Interviewer: The target is an SH2 domain of bovine Ras GTPase-activating protein 1, and the binder is a 90-residue minibinder.

Target: WYHGKLDRTIAEERLRQAGKSGSYLIRESDRRPGSFVLSFLSQTNVVNHFRIIAMCGDYYIGGRRFSSLSDLIGYYSHVSCLLKGEKLLYPV

Starting binder: GNEGEARLSRRVRRELERIARRAEELIGEESEERAEEEAYRLEMRLVRIYRRVSPRARERLRVAPAPDSGLEEHRRWFRELAEKLRRVLQ

What is the site like?

Designer: One side is rich in arginine, with target Arg8, Arg27, Arg31, Arg32 and Arg51. Alongside, target strands present Phe50, Ile53, Met55, Tyr60 and Ile61. The binder covers both with its third helix and a loop. All structures and outcomes here are inferred from computational predictions, not measured.

Interviewer: Do the binder edits E36K, E37K and R51K cost us any binding?

Designer: Yes, a large loss is predicted, and the design has no reliable pose. Binder Glu36 forms salt bridges with target Arg32 and Arg51, and binder Glu37 lies nearby, so lysines there plausibly repel. R51K may also disturb packing against target Met55, Cys56 and Tyr60.

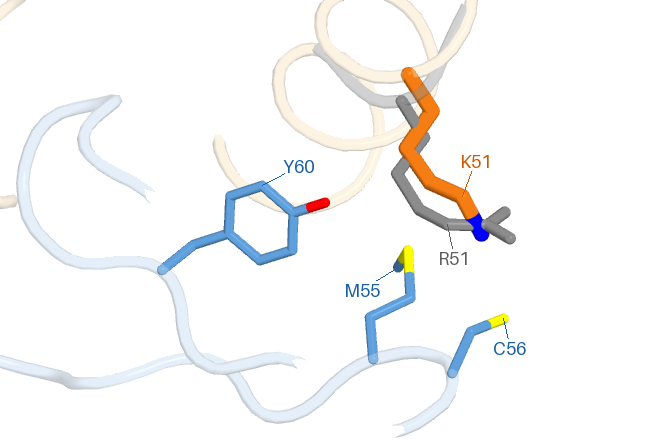
R51K near target Met55, Cys56 and Tyr60, with the old side chain gray, the new orange and target residues blue. Throughout, dashed lines are the polar contacts of just the one model drawn; the text goes by what most predictions agree on, which may be fewer bonds.

Interviewer: How do R51H, R58M and E59D alter recognition of the target?

Designer: Predicted recognition worsens. Binder His51 hydrogen-bonds to target Tyr60 but leaves target Met55 and Cys56, while binder Met58 cannot keep arginine's hydrogen bond to the target Gly63 backbone. The pose shifts, and a salt bridge from binder Asp59 to target Arg64 apparently cannot compensate.

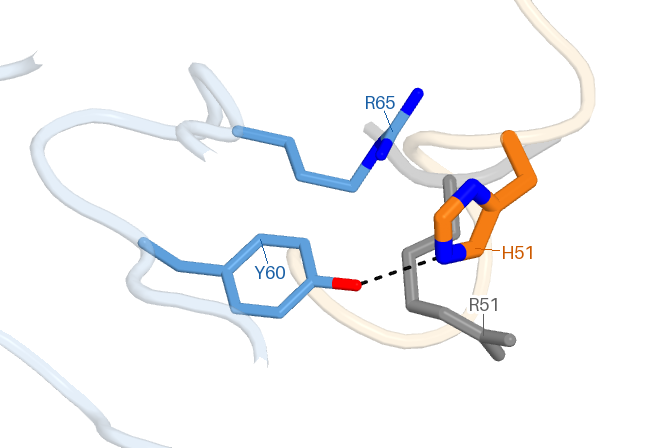
R51H near target Tyr60 and Arg65, with the old binder laid onto the new pose.

Interviewer: Summarise the consequence of E36W, R62E and D68Y.

Designer: Predicted binding is about unaltered, so the start remains the running best. Binder positions 36 and 68 give up their salt bridges, but binder Trp36 rests against target Arg8, Val37, His49 and Arg51, and binder Glu62 now pairs with target Arg64. Gains and losses may cancel.

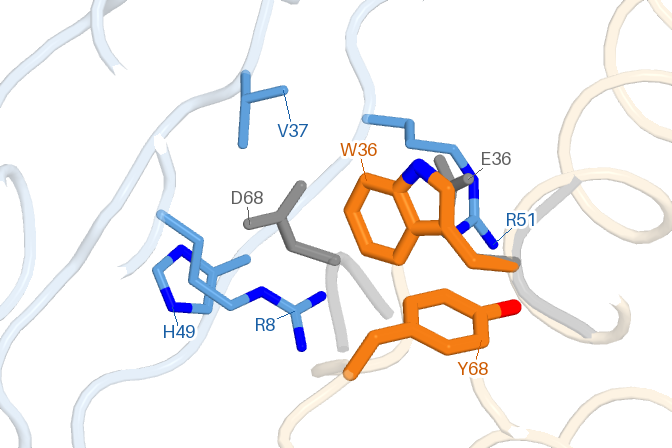
D68Y and E36W near target Arg8, Val37, His49 and Arg51.

Interviewer: I'm worried Y40D, R48F and R62K might wreck binding. Should I be?

Designer: Yes, it is predicted to worsen greatly. Binder Asp40 gains salt bridges to target Arg32 and Arg51 but loses tyrosine's contact with target Ile53, and binder Glu36 loses its bridge to target Arg51. The other edits keep similar neighbours. Charge seems a poor substitute for the ring.

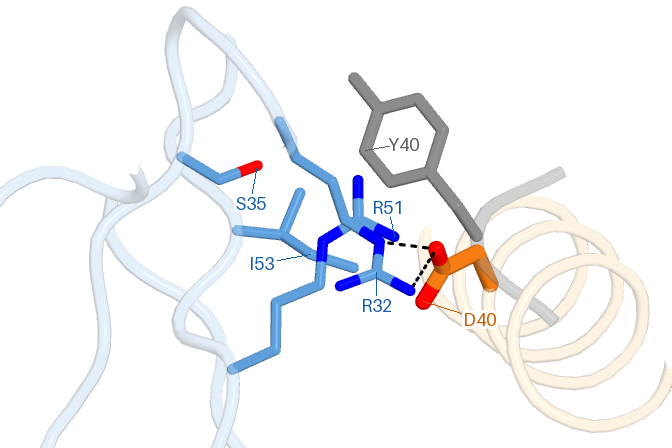
Y40D near target Arg32, Ser35, Arg51 and Ile53.

Interviewer: Could you assess whether E36S, Y40L and Y50F make a better or worse binder?

Designer: A far worse one, by prediction. Binder Ser36 trades salt bridges for hydrogen bonds, binder Leu40 misses target Ile53, and binder Phe50, lacking the hydroxyl, loses target Tyr60. Any of these could contribute.

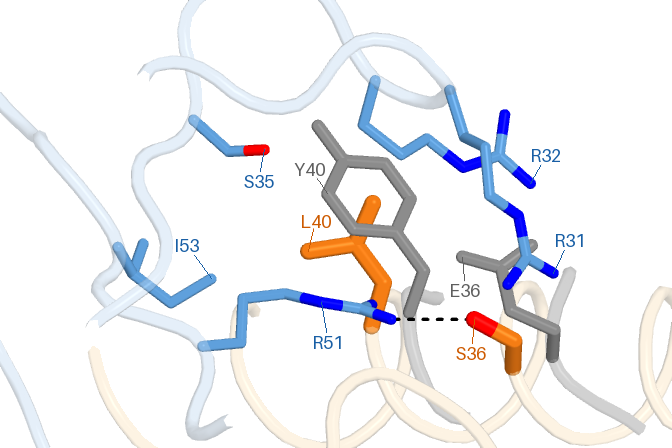
E36S and Y40L near target Arg31, Arg32, Arg51 and Ile53.

Interviewer: Is there a cost to V47L, R62T and D68W?

Designer: Yes, a large predicted one. Binder Leu47 keeps valine's partners, but binder Met44 and Arg48 come off target Met55, perhaps displaced by its bulk. Binder Thr62 only grazes the target, and binder Trp68 forfeits the salt bridges to target Arg27 and Arg31.

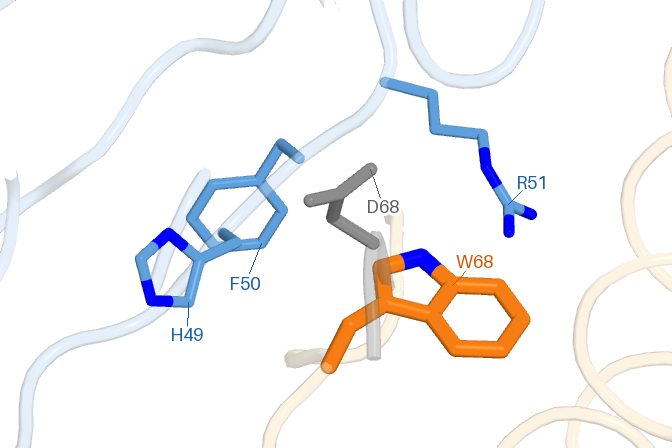
D68W near target His49, Phe50 and Arg51, with the old binder laid onto the new pose.

Interviewer: How do E43K, P65L and S69E alter recognition?

Designer: Predicted recognition improves, making this design the running best. Binder Leu65 keeps target Phe50 and Ile61 and also reaches target Tyr76 and Leu82, a hydrophobic patch suited to leucine. Binder Glu69 replaces a hydrogen bond to target Arg8 with a salt bridge. Together they may outweigh losing binder Glu43's bridge to target Arg51.

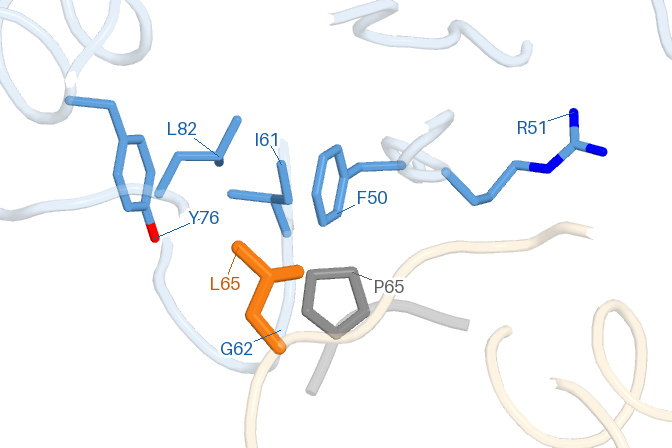
P65L near target Phe50, Ile61, Tyr76 and Leu82.

Interviewer: Summarise what M44V, R51E and D68Y do to that design.

Designer: Sharply reduced predicted binding, with no dependable pose. In the running best, binder Met44 covers target Ile53 and Met55, and binder Arg51 lies along target Met55, Cys56 and Tyr60. Shorter replacements might leave that surface bare, though D68Y could share the blame.

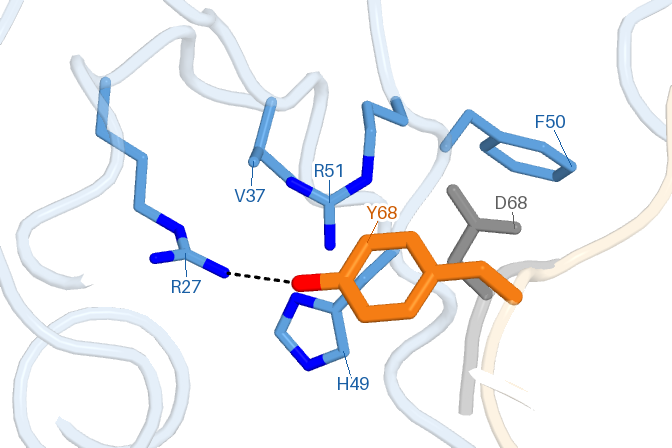
D68Y near target Arg27, Val37, His49 and Arg51.

Interviewer: Should I worry about E37K, R48V and Y50I?

Designer: Yes, binding is predicted to worsen. The edited residues keep their partners, so their contacts don't explain it. Elsewhere, some contacts form, but binder Leu65 loses target Tyr76, and binder Pro67 loses target Asn48 and Phe50.

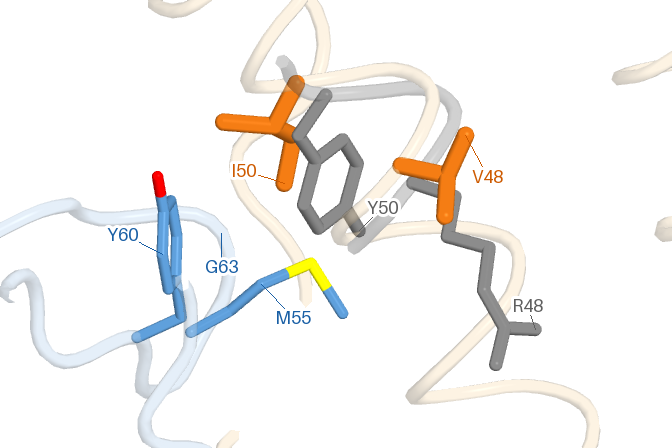
Y50I and R48V near target Met55, Tyr60 and Gly63.

Interviewer: Does P67W make a better or worse binder?

Designer: A much worse one, as modelled. Binder Pro67 sits against target Asn48 and Phe50, whereas tryptophan, for all its size, merely brushes them. This lone edit suggests that proline's compact shape or rigidity suits the loop.

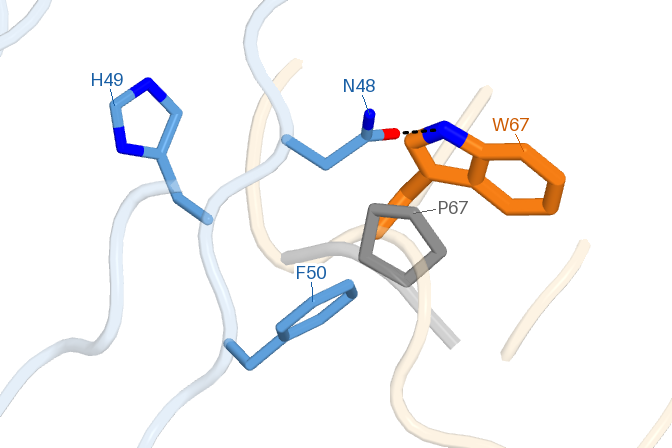
P67W near target Asn48, His49 and Phe50.

Interviewer: Do Y40M, V47A and D68S cost us anything?

Designer: Yes, predicted binding falls steeply, and the pose becomes uncertain. Binder Tyr40 and Val47 both cover target Ile53 in the running best, so removing the ring and shrinking the valine probably thins that packing. D68S also removes a negative charge beside target Arg51.

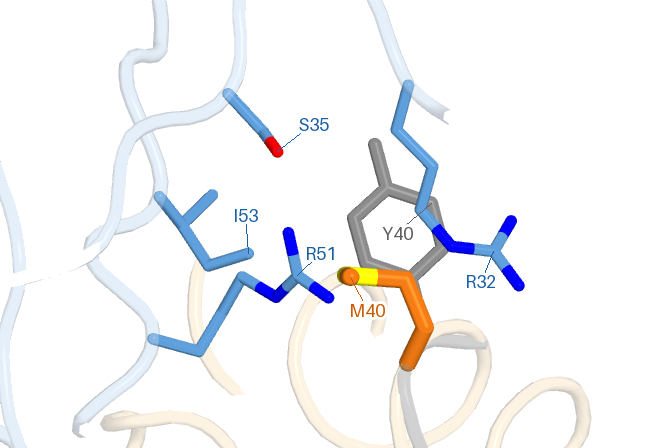
Y40M near target Arg32, Arg51 and Ile53, with the variant laid onto the earlier pose.

Interviewer: How does recognition change with E36R, R62P and D68E?

Designer: It is predicted to worsen greatly, leaving no trustworthy pose. Binder Arg36 puts positive charge where glutamate pairs with target Arg32 and Arg51, and binder Pro62 may distort the loop beside target Gly63 and Arg64. The three effects can't be separated here.

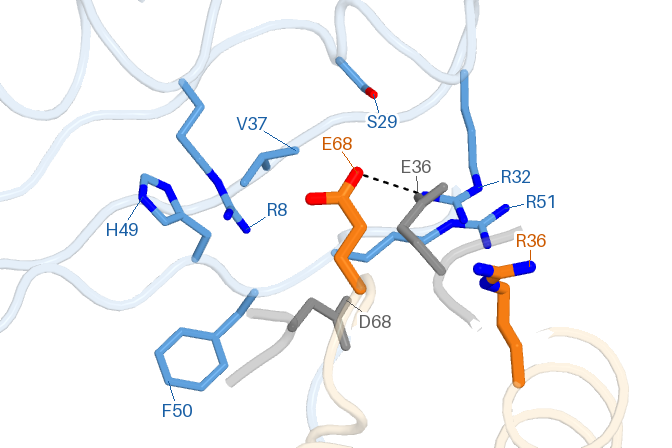
D68E and E36R near target Arg8, Arg32, His49 and Arg51.

Interviewer: Summarise the consequence of D68E alone.

Designer: Enhanced predicted binding, and a new running best. Binder Glu68 keeps the backbone hydrogen bond with target His49 and adds a salt bridge to target Arg51, probably through its longer reach, while nearby bridges rearrange. That points to E36R or R62P as the previous design's problem.

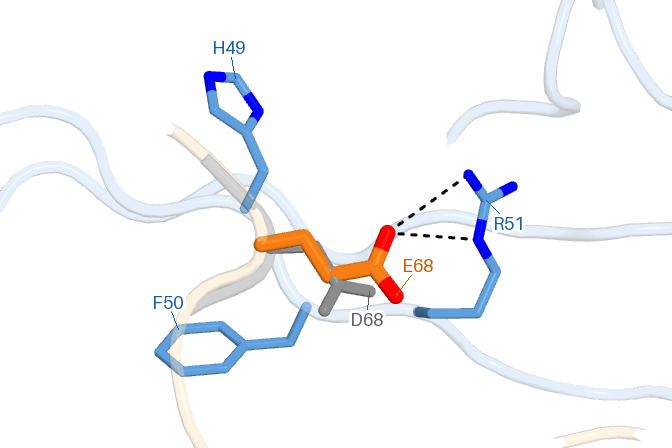
D68E near target His49, Phe50 and Arg51.

Interviewer: I'm worried about G4E, E32R and K43L. Should I be?

Designer: No, binding is predicted to improve, and this design becomes the running best. Binder Leu43 touches target Ile53 as well as target Arg51, extending the helix's hydrophobic face. That is a plausible cause, though not isolated: binder Glu4 makes no lasting contact, and binder Arg32 faces a like charge in target Arg8.

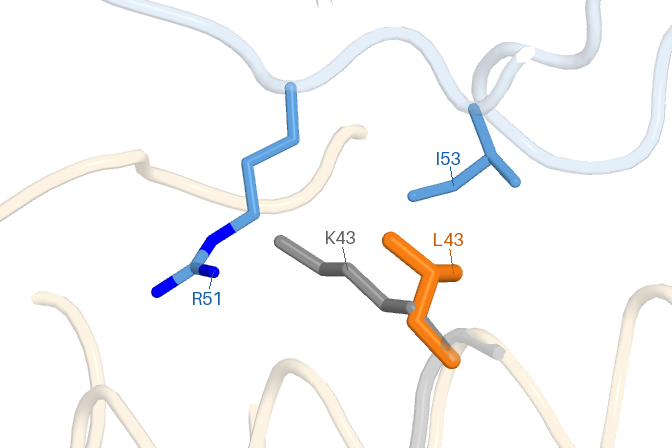
K43L near target Arg51 and Ile53.

Interviewer: Would you judge the binder better or worse with L43K, R48P and A66T?

Designer: Far worse, by prediction. Binder Lys43 scarcely reaches target Ile53, and binder Thr66 loses alanine's backbone hydrogen bond with target Arg51. Binder Pro48 still meets target Met55 but may bend the helix, as binder Tyr40 and Met44 each lose some packing.

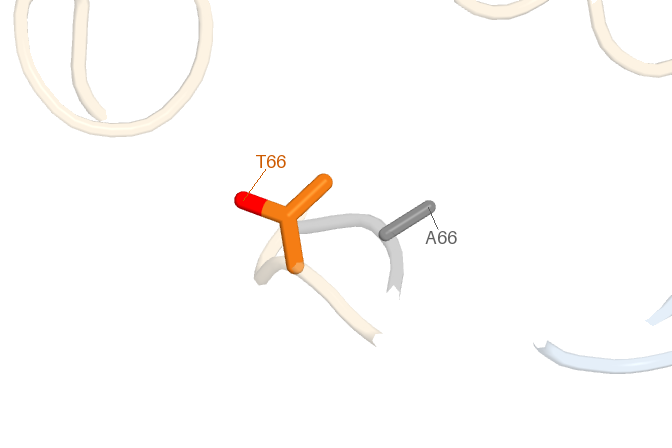
A66T, with the old binder laid onto the new pose.

Interviewer: Do R32I, E33M and E36N cost any binding?

Designer: Yes, a loss is predicted. Binder Ile32 removes the like charge near target Arg8, but binder Glu33 and Glu36 both pair with target Arg31, and their neutral replacements lose those salt bridges. Hydrogen bonding from binder Asn36 to target Arg51 seems insufficient.

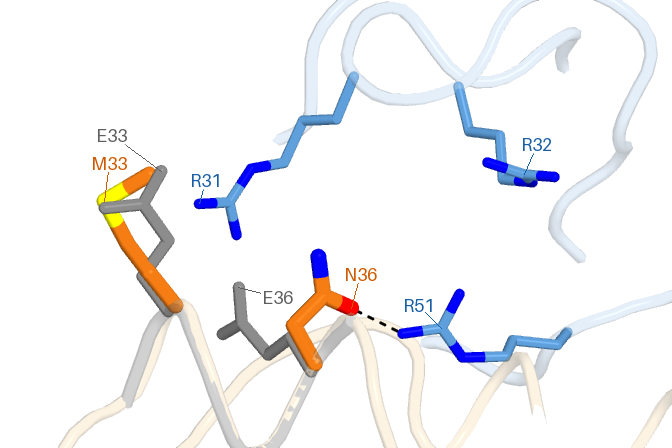
E36N and E33M near target Arg31, Arg32 and Arg51.

Interviewer: How do A6R, R10P and E69S alter recognition?

Designer: Predicted recognition is about unchanged, so the running best stays. Binder positions 6 and 10 make no stable target contact. Binder Ser69 still touches target Arg8 without the salt bridge, suggesting that bridge is dispensable.

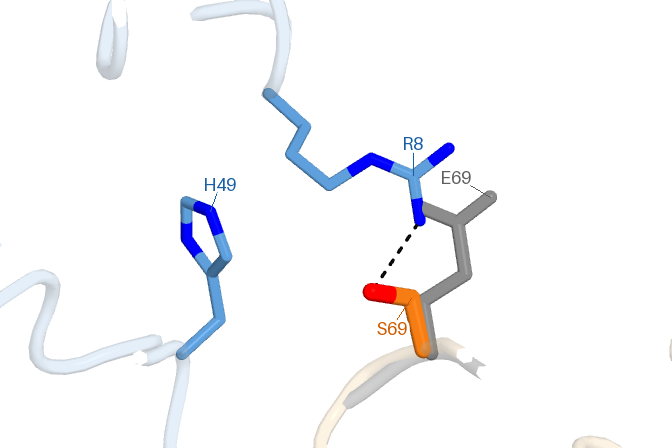
E69S near target Arg8 and His49.

Interviewer: Which design is best overall?

Designer: The one carrying G4E, E32R, E43L, P65L, D68E and S69E, which is predicted to bind far better than the start, with a confidently modelled interface.

Final binder: GNEEEARLSRRVRRELERIARRAEELIGEESRERAEEEAYRLLMRLVRIYRRVSPRARERLRVALAPEEGLEEHRRWFRELAEKLRRVLQ

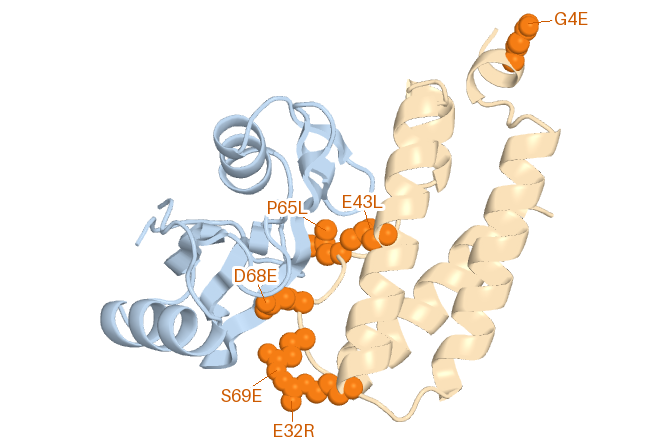
The final complex, with the target pale blue, the binder pale orange and side chains that differ from the start as orange spheres.

Interviewer: So what does this target want from a binder?

Designer: The predictions favor a helix covering target Ile53, Met55 and Tyr60, with tyrosines at binder positions 40 and 50, hydrophobic side chains at 43, 44 and 47, and long arginines at 48 and 51. Acids at binder 33 and 36 suit the target's arginines, although tryptophan at 36 is tolerated in one combination.

In the binder's loop, they favor leucine at 65 for the hydrophobic patch, a small alanine at 66 pairing with the target backbone, proline at 67 and glutamate at 68. Only the last two rest on single edits. They argue against positive charge at binder 36, losing the ring at 40, proline within the contact helix and tryptophan's bulk at 67.